The target, a flowering-plant protein annotated as angiotensin-converting enzyme 2: MGDSSSASYIHLVQHLIEKCLIFHMTKQECMRALSEHANIEPVITSTVWNELEKENKRFFEAYAQSLESKADDQMSEEETRQMIQKMISDSSKDSGD

The starting antibody Fv: VH: QVQLQESGPGLVKPSQTLSLTCSFSGFPLDLGLYSLGWIRQPSGKGLEWLAHITLFNRIAYNPSLKSRLTISKDTSKNQVSLKITSVTAADTAVYFCAHIELLRNLKAYWGQGTLVTVSS VL: DIQMTQSTSSLSASVGDRVTITCRASQSVINTLNWYQQKPGKAVKLLIYYASNLQSGVPSRFSGSGSGTDYTLTISSLQQEDFATYFCQQYFSDLFTFGQGTKLEIK

Modelled complex:
Amino acid sequence: MGDSSSASYIHLVQHLIEKCLIFHMTKQECMRALSEHANIEPVITSTVWNELEKENKRFFEAYAQSLESKADDQMSEEETRQMIQKMISDSSKDSGD
Amino acid sequence: QVQLQESGPGLVKPSQTLSLTCSFSGFPLDLGLYSLGWIRQPSGKGLEWLAHITLFNRIAYNPSLKSRLTISKDTSKNQVSLKITSVTAADTAVYFCAHIELLRNLKAYWGQGTLVTVSS
Amino acid sequence: DIQMTQSTSSLSASVGDRVTITCRASQSVINTLNWYQQKPGKAVKLLIYYASNLQSGVPSRFSGSGSGTDYTLTISSLQQEDFATYFCQQYFSDLFTFGQGTKLEIK
């Protein structure tokens, strides 16, 4: 069961990245937000992001193009914190299964 | 042209398992940040979210129904399926599948719905 | 759980009227909110996504506004085909939830 906690952590990071994608965050914005609000080392976020890219190349190519054309709505720092804290809380309840 | 079509049994007896299938066309399952899922609507009532599966294969269930629900995705057949065990009359509803793209410029596509009646 | 409340369950109006339908979330959903239209026996149609963006093919008389916990769907000049039930839906949390619906009827 000790190995399952490492897998659970990676799944949490993947879940948080999915939310960052919903809000059109870049990889760098995601790394910063998860570091500041979830205490996740940026290298871990980058590693998980890169693995998602390898397995979902067509999605991430389209996503990068959509970021280039987007310029307007940015979440405030408080909204970003609320999003991340909500996701952590939700994941703890599922993990507590 | 995105199209979704539900397929289900129409009539199910109490205590049995309800099985539903949704077939898709018009979007590739490896593009878009999506949620593929199931919603139901009892007659004259509101919409109730049941379950979804994401591009990255993360599954979420309605907590009040979680012990009875199983969702799965078959990308080779462009299908998502839902099973609901131990059905009662409270499970009688129109069942919809939906593709909800989760990006900020999000789009949603729903099937026409399929009526399932739970009756002896 | 994020509860979505549409305080008005039924609303009577005439063709040509301006109508507003409100939706309140039990906590901030940061514009991750859709508006849908449903007519009896018909598929659910997306009208507005991310609180204010008009879905392709939806008439410009429909608009969405709001932020945080309070969101509004507006129909600027009702047409005969707009008499339907309207739902809001949040996708901020993994448990997607819907408002109870507002039925718009002919006066």

The site was mostly helical. It included a polar cluster of His15, Glu18 and Lys19, a hydrophobic surface formed by Leu21, Ile22, Phe23, Leu52, Phe59 and Phe60, and a later helix bearing Met83, Lys86 and Met87. Antibody residues are marked VH or VL, and unmarked residues belong to the target. Numbering is sequential along each chain.

All structures and binding effects here were predicted by a model, so experiments might show something different. Each mutant was made from, and compared with, the best design so far, called the template.

## Mutant 1

VH Leu102 to Phe with VL Phe92 to Ile ranked level with the starting design, which remained the template. VH Phe102 still lay against Ile22, and its backbone formed a hydrogen bond to His24. The smaller VL Ile92 kept Lys86 but lost Met83 and its backbone hydrogen bond to Lys19. These changes may have offset each other.

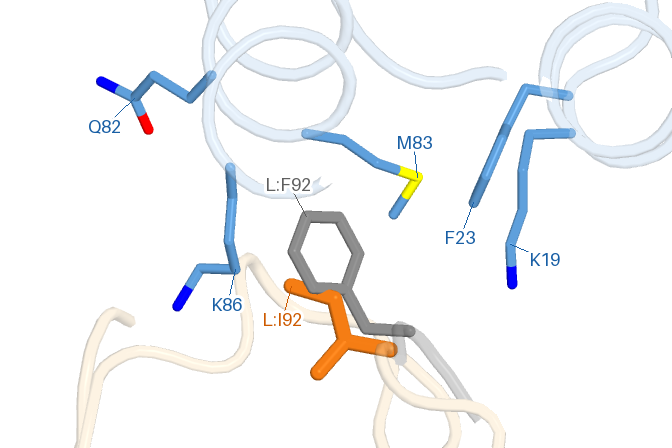
VL Phe92 to Ile near Lys19, Met83 and Lys86, with the old side chain gray, the new one orange and target residues blue. Throughout, dashed lines are the polar contacts of just the one model drawn; some don't hold up in repeat predictions, and the text doesn't count them.

## Mutant 2

VH Leu103 to Thr gave a predicted gain and became the template. The leucine, in CDR-H3, had rested on Tyr63, whereas threonine only grazed the target. Elsewhere, VH Leu33 reached Glu18 and VH Leu55 reached Asn56, so the smaller side chain may have let the neighboring loops settle closer.

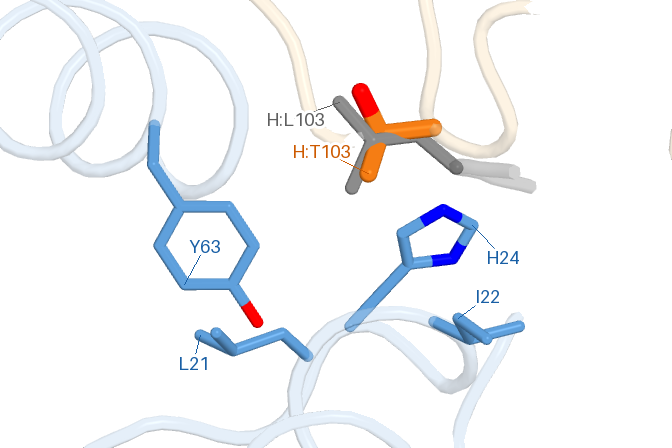
VH Leu103 to Thr beside Leu21, Ile22, His24 and Tyr63.

## Mutant 3

Combining VH Thr103 to Glu with VL Phe92 to His made little difference, and neither was kept. The glutamate, like threonine, made scant contact. The histidine retained only Lys86, giving up Lys19, Phe23 and Met83. The antibody also shifted, bringing VH Phe56 to Gln14 and Phe59, which perhaps compensated.

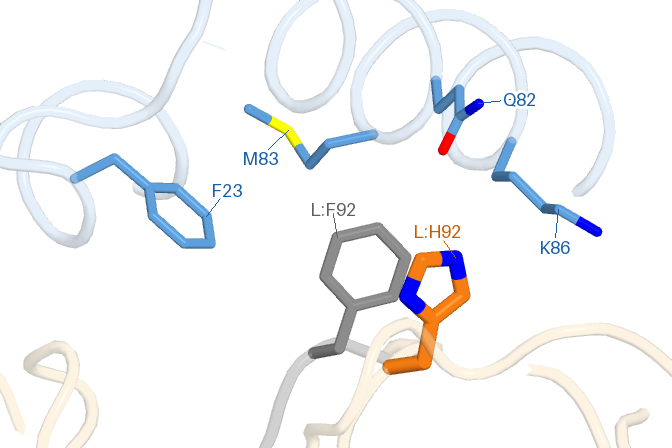
VL Phe92 to His near Phe23, Gln82, Met83 and Lys86.

## Mutant 4

With VL Ile30 to Phe and VL Thr32 to Leu, the design ranked higher, and both CDR-L1 replacements were carried forward. The isoleucine had touched Phe23, Met75 and Glu79; the phenylalanine lay instead along the later helix, on Gln82, Met83 and Lys86. VL Leu32 kept Phe23 and added Lys19. Larger nonpolar groups plausibly suited these long methionine and lysine side chains, although neither replacement was tested alone.

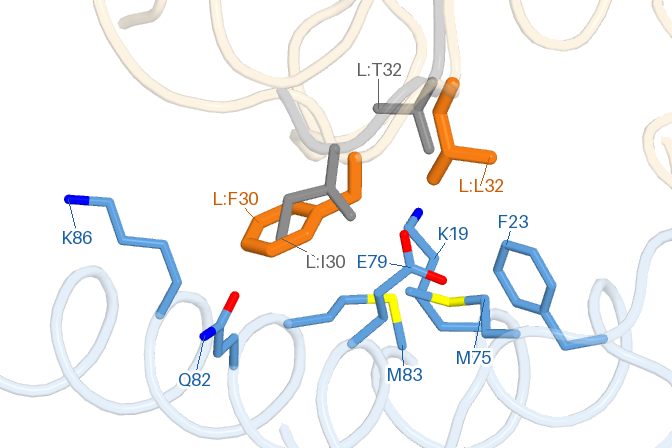
VL Ile30 to Phe and VL Thr32 to Leu near Lys19, Phe23, Met83 and Lys86, with the old binder laid onto the new pose.

## Mutant 5

VH Leu33 to Arg, VL Leu32 to Tyr and VL Phe92 to Ile caused a large predicted loss and were discarded. In CDR-H1, VH Leu33 had covered Leu21, Ile22 and Phe59, but arginine found no stable partner, and the antibody shifted. VL Tyr32 kept only Phe23, and VL Ile92 only its backbone bond to Lys19. Placing a charge against a hydrophobic patch was a likely contributor.

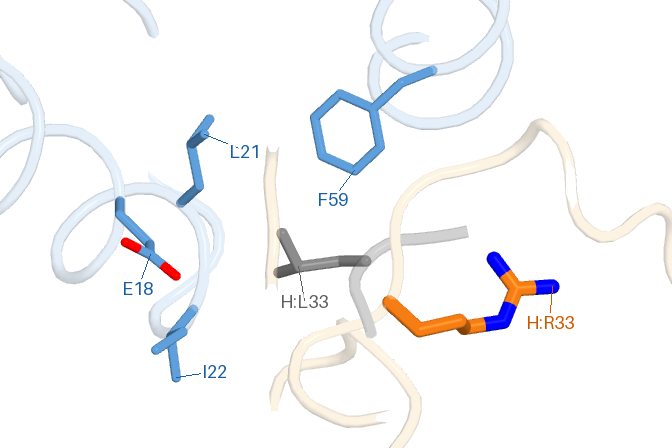
VH Leu33 to Arg beside Glu18, Leu21, Ile22 and Phe59.

## Mutant 6

VH Phe56 to Leu with VL Phe92 to Tyr ranked far lower, leaving the template unchanged. The CDR-H2 phenylalanine had nestled among Glu18, Leu21, Leu52, Asn56 and Phe60, of which leucine reached only Glu18 and Leu52. VL Tyr92 lost Met83 but added a hydrogen bond to the Met87 backbone. An underfilled pocket at VH 56 seemed the likelier cause, though the tyrosine could have contributed.

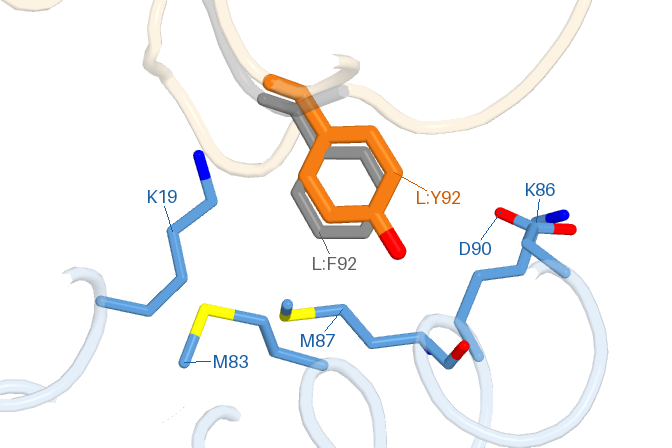
VL Phe92 to Tyr near Lys19, Met83, Lys86 and Met87.

## Mutant 7

VL Phe92 to Leu, made alone, left the ranking essentially unchanged and was not adopted. Leucine lost Lys86 but preserved the packing against Met83 and Met87 and the backbone bond to Lys19. This CDR-L3 position apparently did not require an aromatic ring.

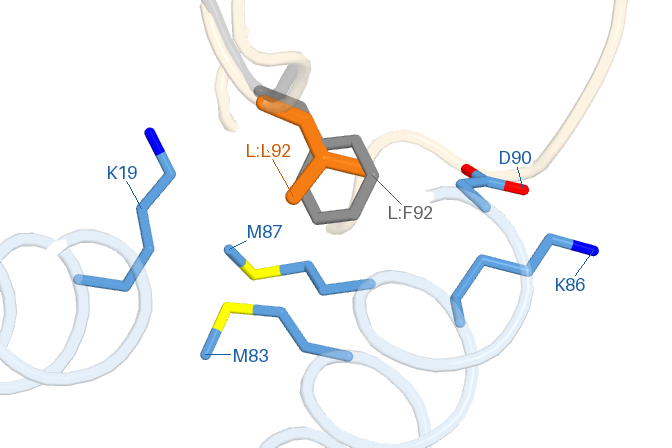
VL Phe92 to Leu near Lys19, Met83, Lys86 and Met87.

## Mutant 8

VH Leu33 to Phe, VH Thr54 to Ala and VH Arg58 to Leu together produced a large predicted loss and were dropped. In CDR-H2, VH Thr54 had offered Glu18 a hydrogen bond and VH Arg58 a salt bridge; their nonpolar replacements could supply neither. VH Phe33, though hydrophobic, failed to hold Leu21, Ile22 and Phe59. Any of these changes could have mattered.

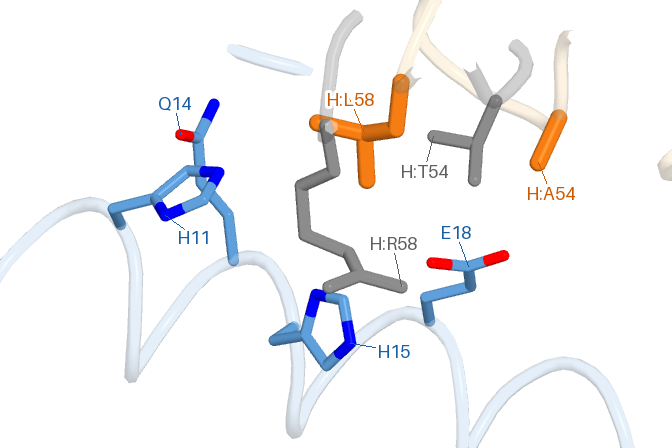
VH Arg58 to Leu and VH Thr54 to Ala beside His11, Gln14, His15 and Glu18.

## Mutant 9

The pair VH Thr103 to Leu and VL Phe30 to Leu ranked lower and was set aside. VL Leu30 lost Lys86, while VH Leu103 pressed against Ile22, His24 and Tyr63. Although leucine touched more of the target than threonine had, this result and mutant 2 both suggested that it fitted VH 103 less well.

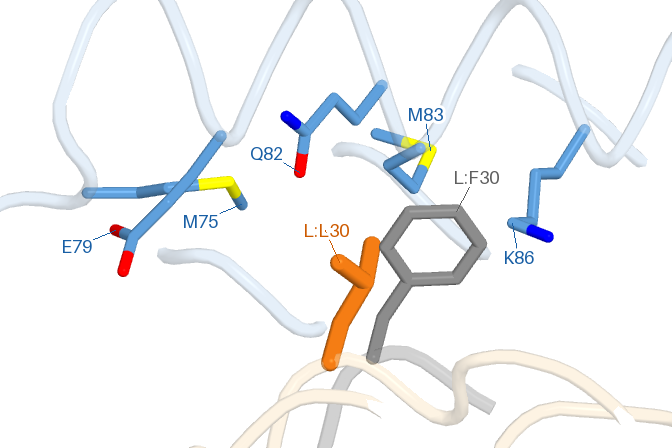
VL Phe30 to Leu near Gln82, Met83 and Lys86.

## Mutant 10

VH Leu31 to Gly with VL Phe30 to Leu brought no appreciable change, so the template stood. Glycine gave up contact with the target's Arg58, and VL Leu30 kept Met83 while exchanging Gln82 and Lys86 for Glu79. Its tolerance here pointed to VH Leu103 as the likelier liability in mutant 9.

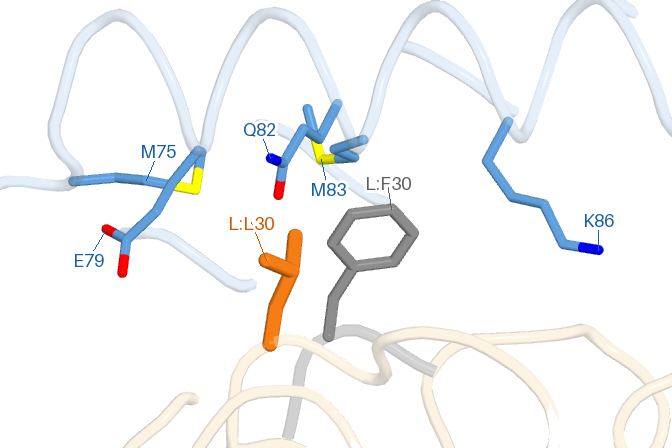
VL Phe30 to Leu near Glu79, Gln82, Met83 and Lys86.

## Mutant 11

VH Gly32 to Thr and VL Phe92 to Gln yielded a predicted gain, and both entered the template. Threonine merely brushed Phe59, as glycine had. Glutamine retained the backbone bond to Lys19 but shed the packing against Met83, Lys86 and Met87. The contacts did not explain this gain.

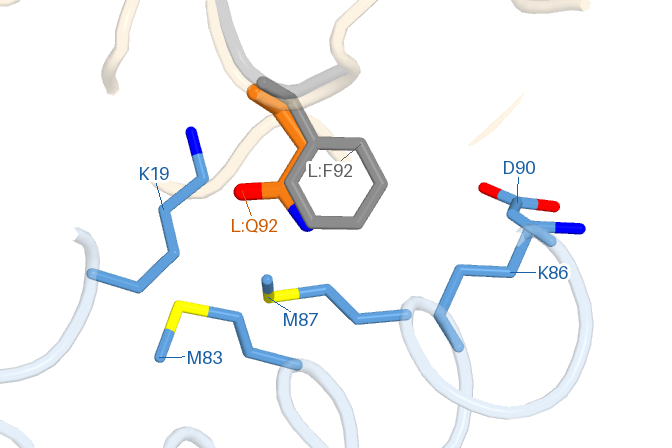
VL Phe92 to Gln near Lys19, Met83, Lys86 and Met87.

## Mutant 12

When VH Leu31 to Ile accompanied VH Thr54 to Leu, the mutant ranked lower and was not retained. VH Ile31 preserved contact with the target's Arg58. VH Leu54, lacking a hydroxyl, lost the hydrogen bond and packing with Glu18, and VH Leu33 also left that residue. Disruption around Glu18 was the more probable cause.

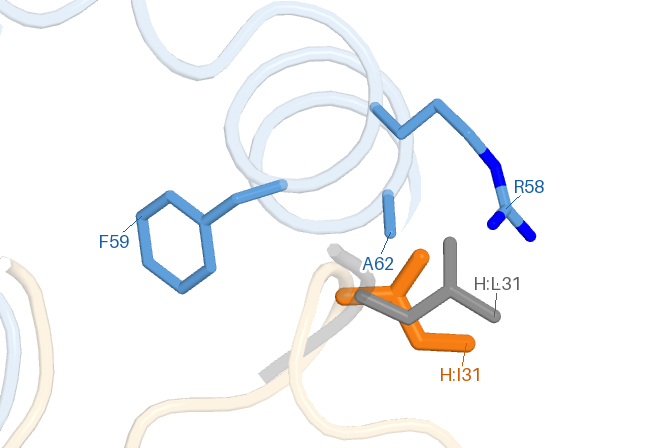
VH Leu31 to Ile beside the target's Arg58, Phe59 and Ala62.

## Mutant 13

VH Leu55 to Phe plus VH Leu102 to Gln led to a predicted loss and was rejected. Both positions kept their partners: Asn56 and Phe59 for the first, Ile22 for the second. However, VH Thr54 lost its hydrogen bond and packing with Glu18, perhaps because the bulkier ring next to it displaced the loop.

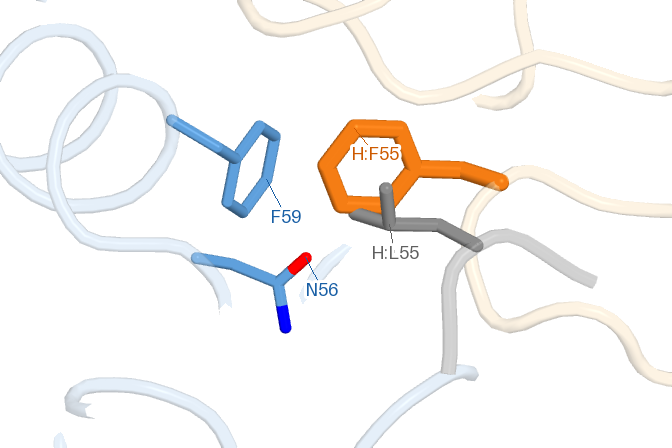
VH Leu55 to Phe beside Asn56 and Phe59.

## Mutant 14

VH Thr54 to Ile, on its own, ranked far lower, and threonine stayed. Isoleucine branches like threonine but has an ethyl group in place of the hydroxyl, and it made no lasting contact. The hydrogen bond to Glu18 disappeared, as did the contacts of VH Leu33 with Glu18, VL Tyr91 with Lys19 and VL Asp94 with His15. The small polar side chain therefore appeared to support the wider interface.

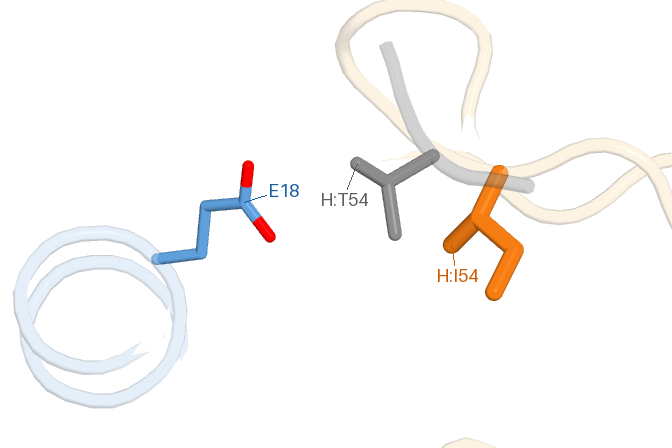
VH Thr54 to Ile beside Glu18.

## Mutant 15

VH Thr54 to Ala with VL Leu32 to Val gave a large predicted loss, and neither was carried forward. Valine still met Phe23, as leucine had, but alanine lost Glu18. Since both smaller and larger nonpolar residues at VH 54 accompanied losses, the missing hydroxyl was a better common explanation than crowding.

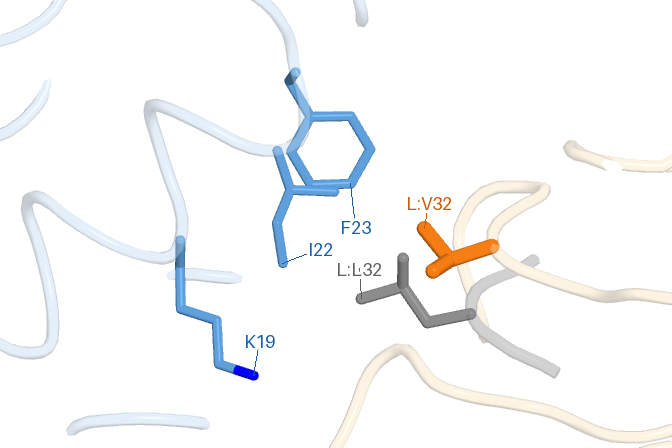
VL Leu32 to Val near Lys19, Ile22 and Phe23.

## Mutant 16

VH Leu31 to Glu, VL Tyr91 to Leu and VL Gln92 to Phe ranked higher together and became the template. The restored VL Phe92 regained Met83, Lys86 and Met87, and VH Phe56 picked up Phe59. VL Leu91 lost the backbone bond that tyrosine had made to Lys19. VH Glu31 only skirted the target's Arg58, offering a complementary charge but no salt bridge. The gain could not be assigned to any one replacement.

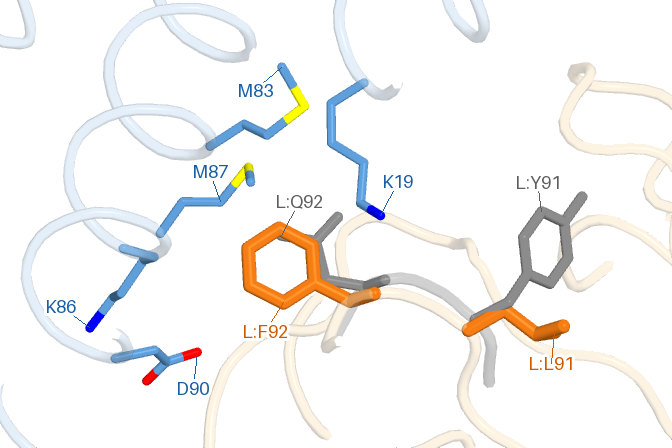
VL Gln92 to Phe and VL Tyr91 to Leu near Lys19, Met83, Lys86 and Met87.

## The resulting design

Mutant 16 was the best overall and ranked far higher than the start: VH: QVQLQESGPGLVKPSQTLSLTCSFSGFPLDETLYSLGWIRQPSGKGLEWLAHITLFNRIAYNPSLKSRLTISKDTSKNQVSLKITSVTAADTAVYFCAHIELTRNLKAYWGQGTLVTVSS VL: DIQMTQSTSSLSASVGDRVTITCRASQSVFNLLNWYQQKPGKAVKLLIYYASNLQSGVPSRFSGSGSGTDYTLTISSLQQEDFATYFCQQLFSDLFTFGQGTKLEIK

It differed from the start by VH Glu31, VH Thr32, VH Thr103, VL Phe30, VL Leu32 and VL Leu91, and its interface was predicted with confidence.

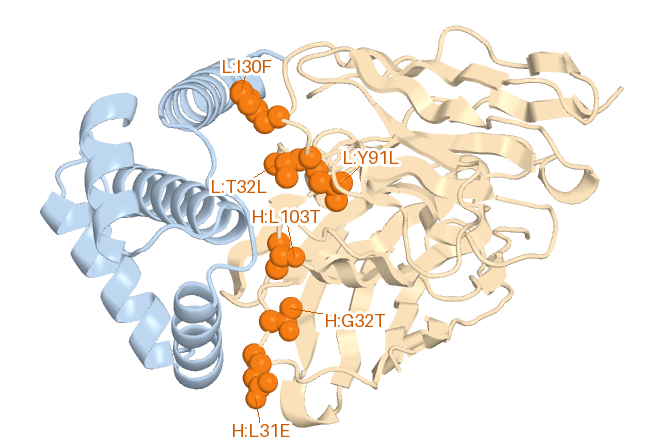
The whole final complex, with the target pale blue, the binder pale orange and side chains that differ from the start as orange spheres.

The predictions favored polar partners for Glu18, flanked by hydrophobic packing. The clearest preference was for the hydrogen-bonding threonine at VH 54, with VH Arg58 supplying a salt bridge alongside. Leucines at VH 33 and VH 55 and phenylalanine at VH 56 covered the surface around Leu21 and Phe59. Phenylalanine at VL 30 and leucine at VL 32, favored as a pair, engaged the Met83 helix and Phe23. Apart from VH 54, the evidence for these positions came from combined replacements.

At VH 103, threonine was preferred to leucine despite touching less. VL 92 was more permissive: phenylalanine and leucine ranked alike, and glutamine appeared in a predicted gain. The changes to avoid were nonpolar residues at VH 54 and, less certainly, arginine or phenylalanine at VH 33, added bulk at VH 55, a smaller side chain at VH 56 and loss of the positive charge at VH 58.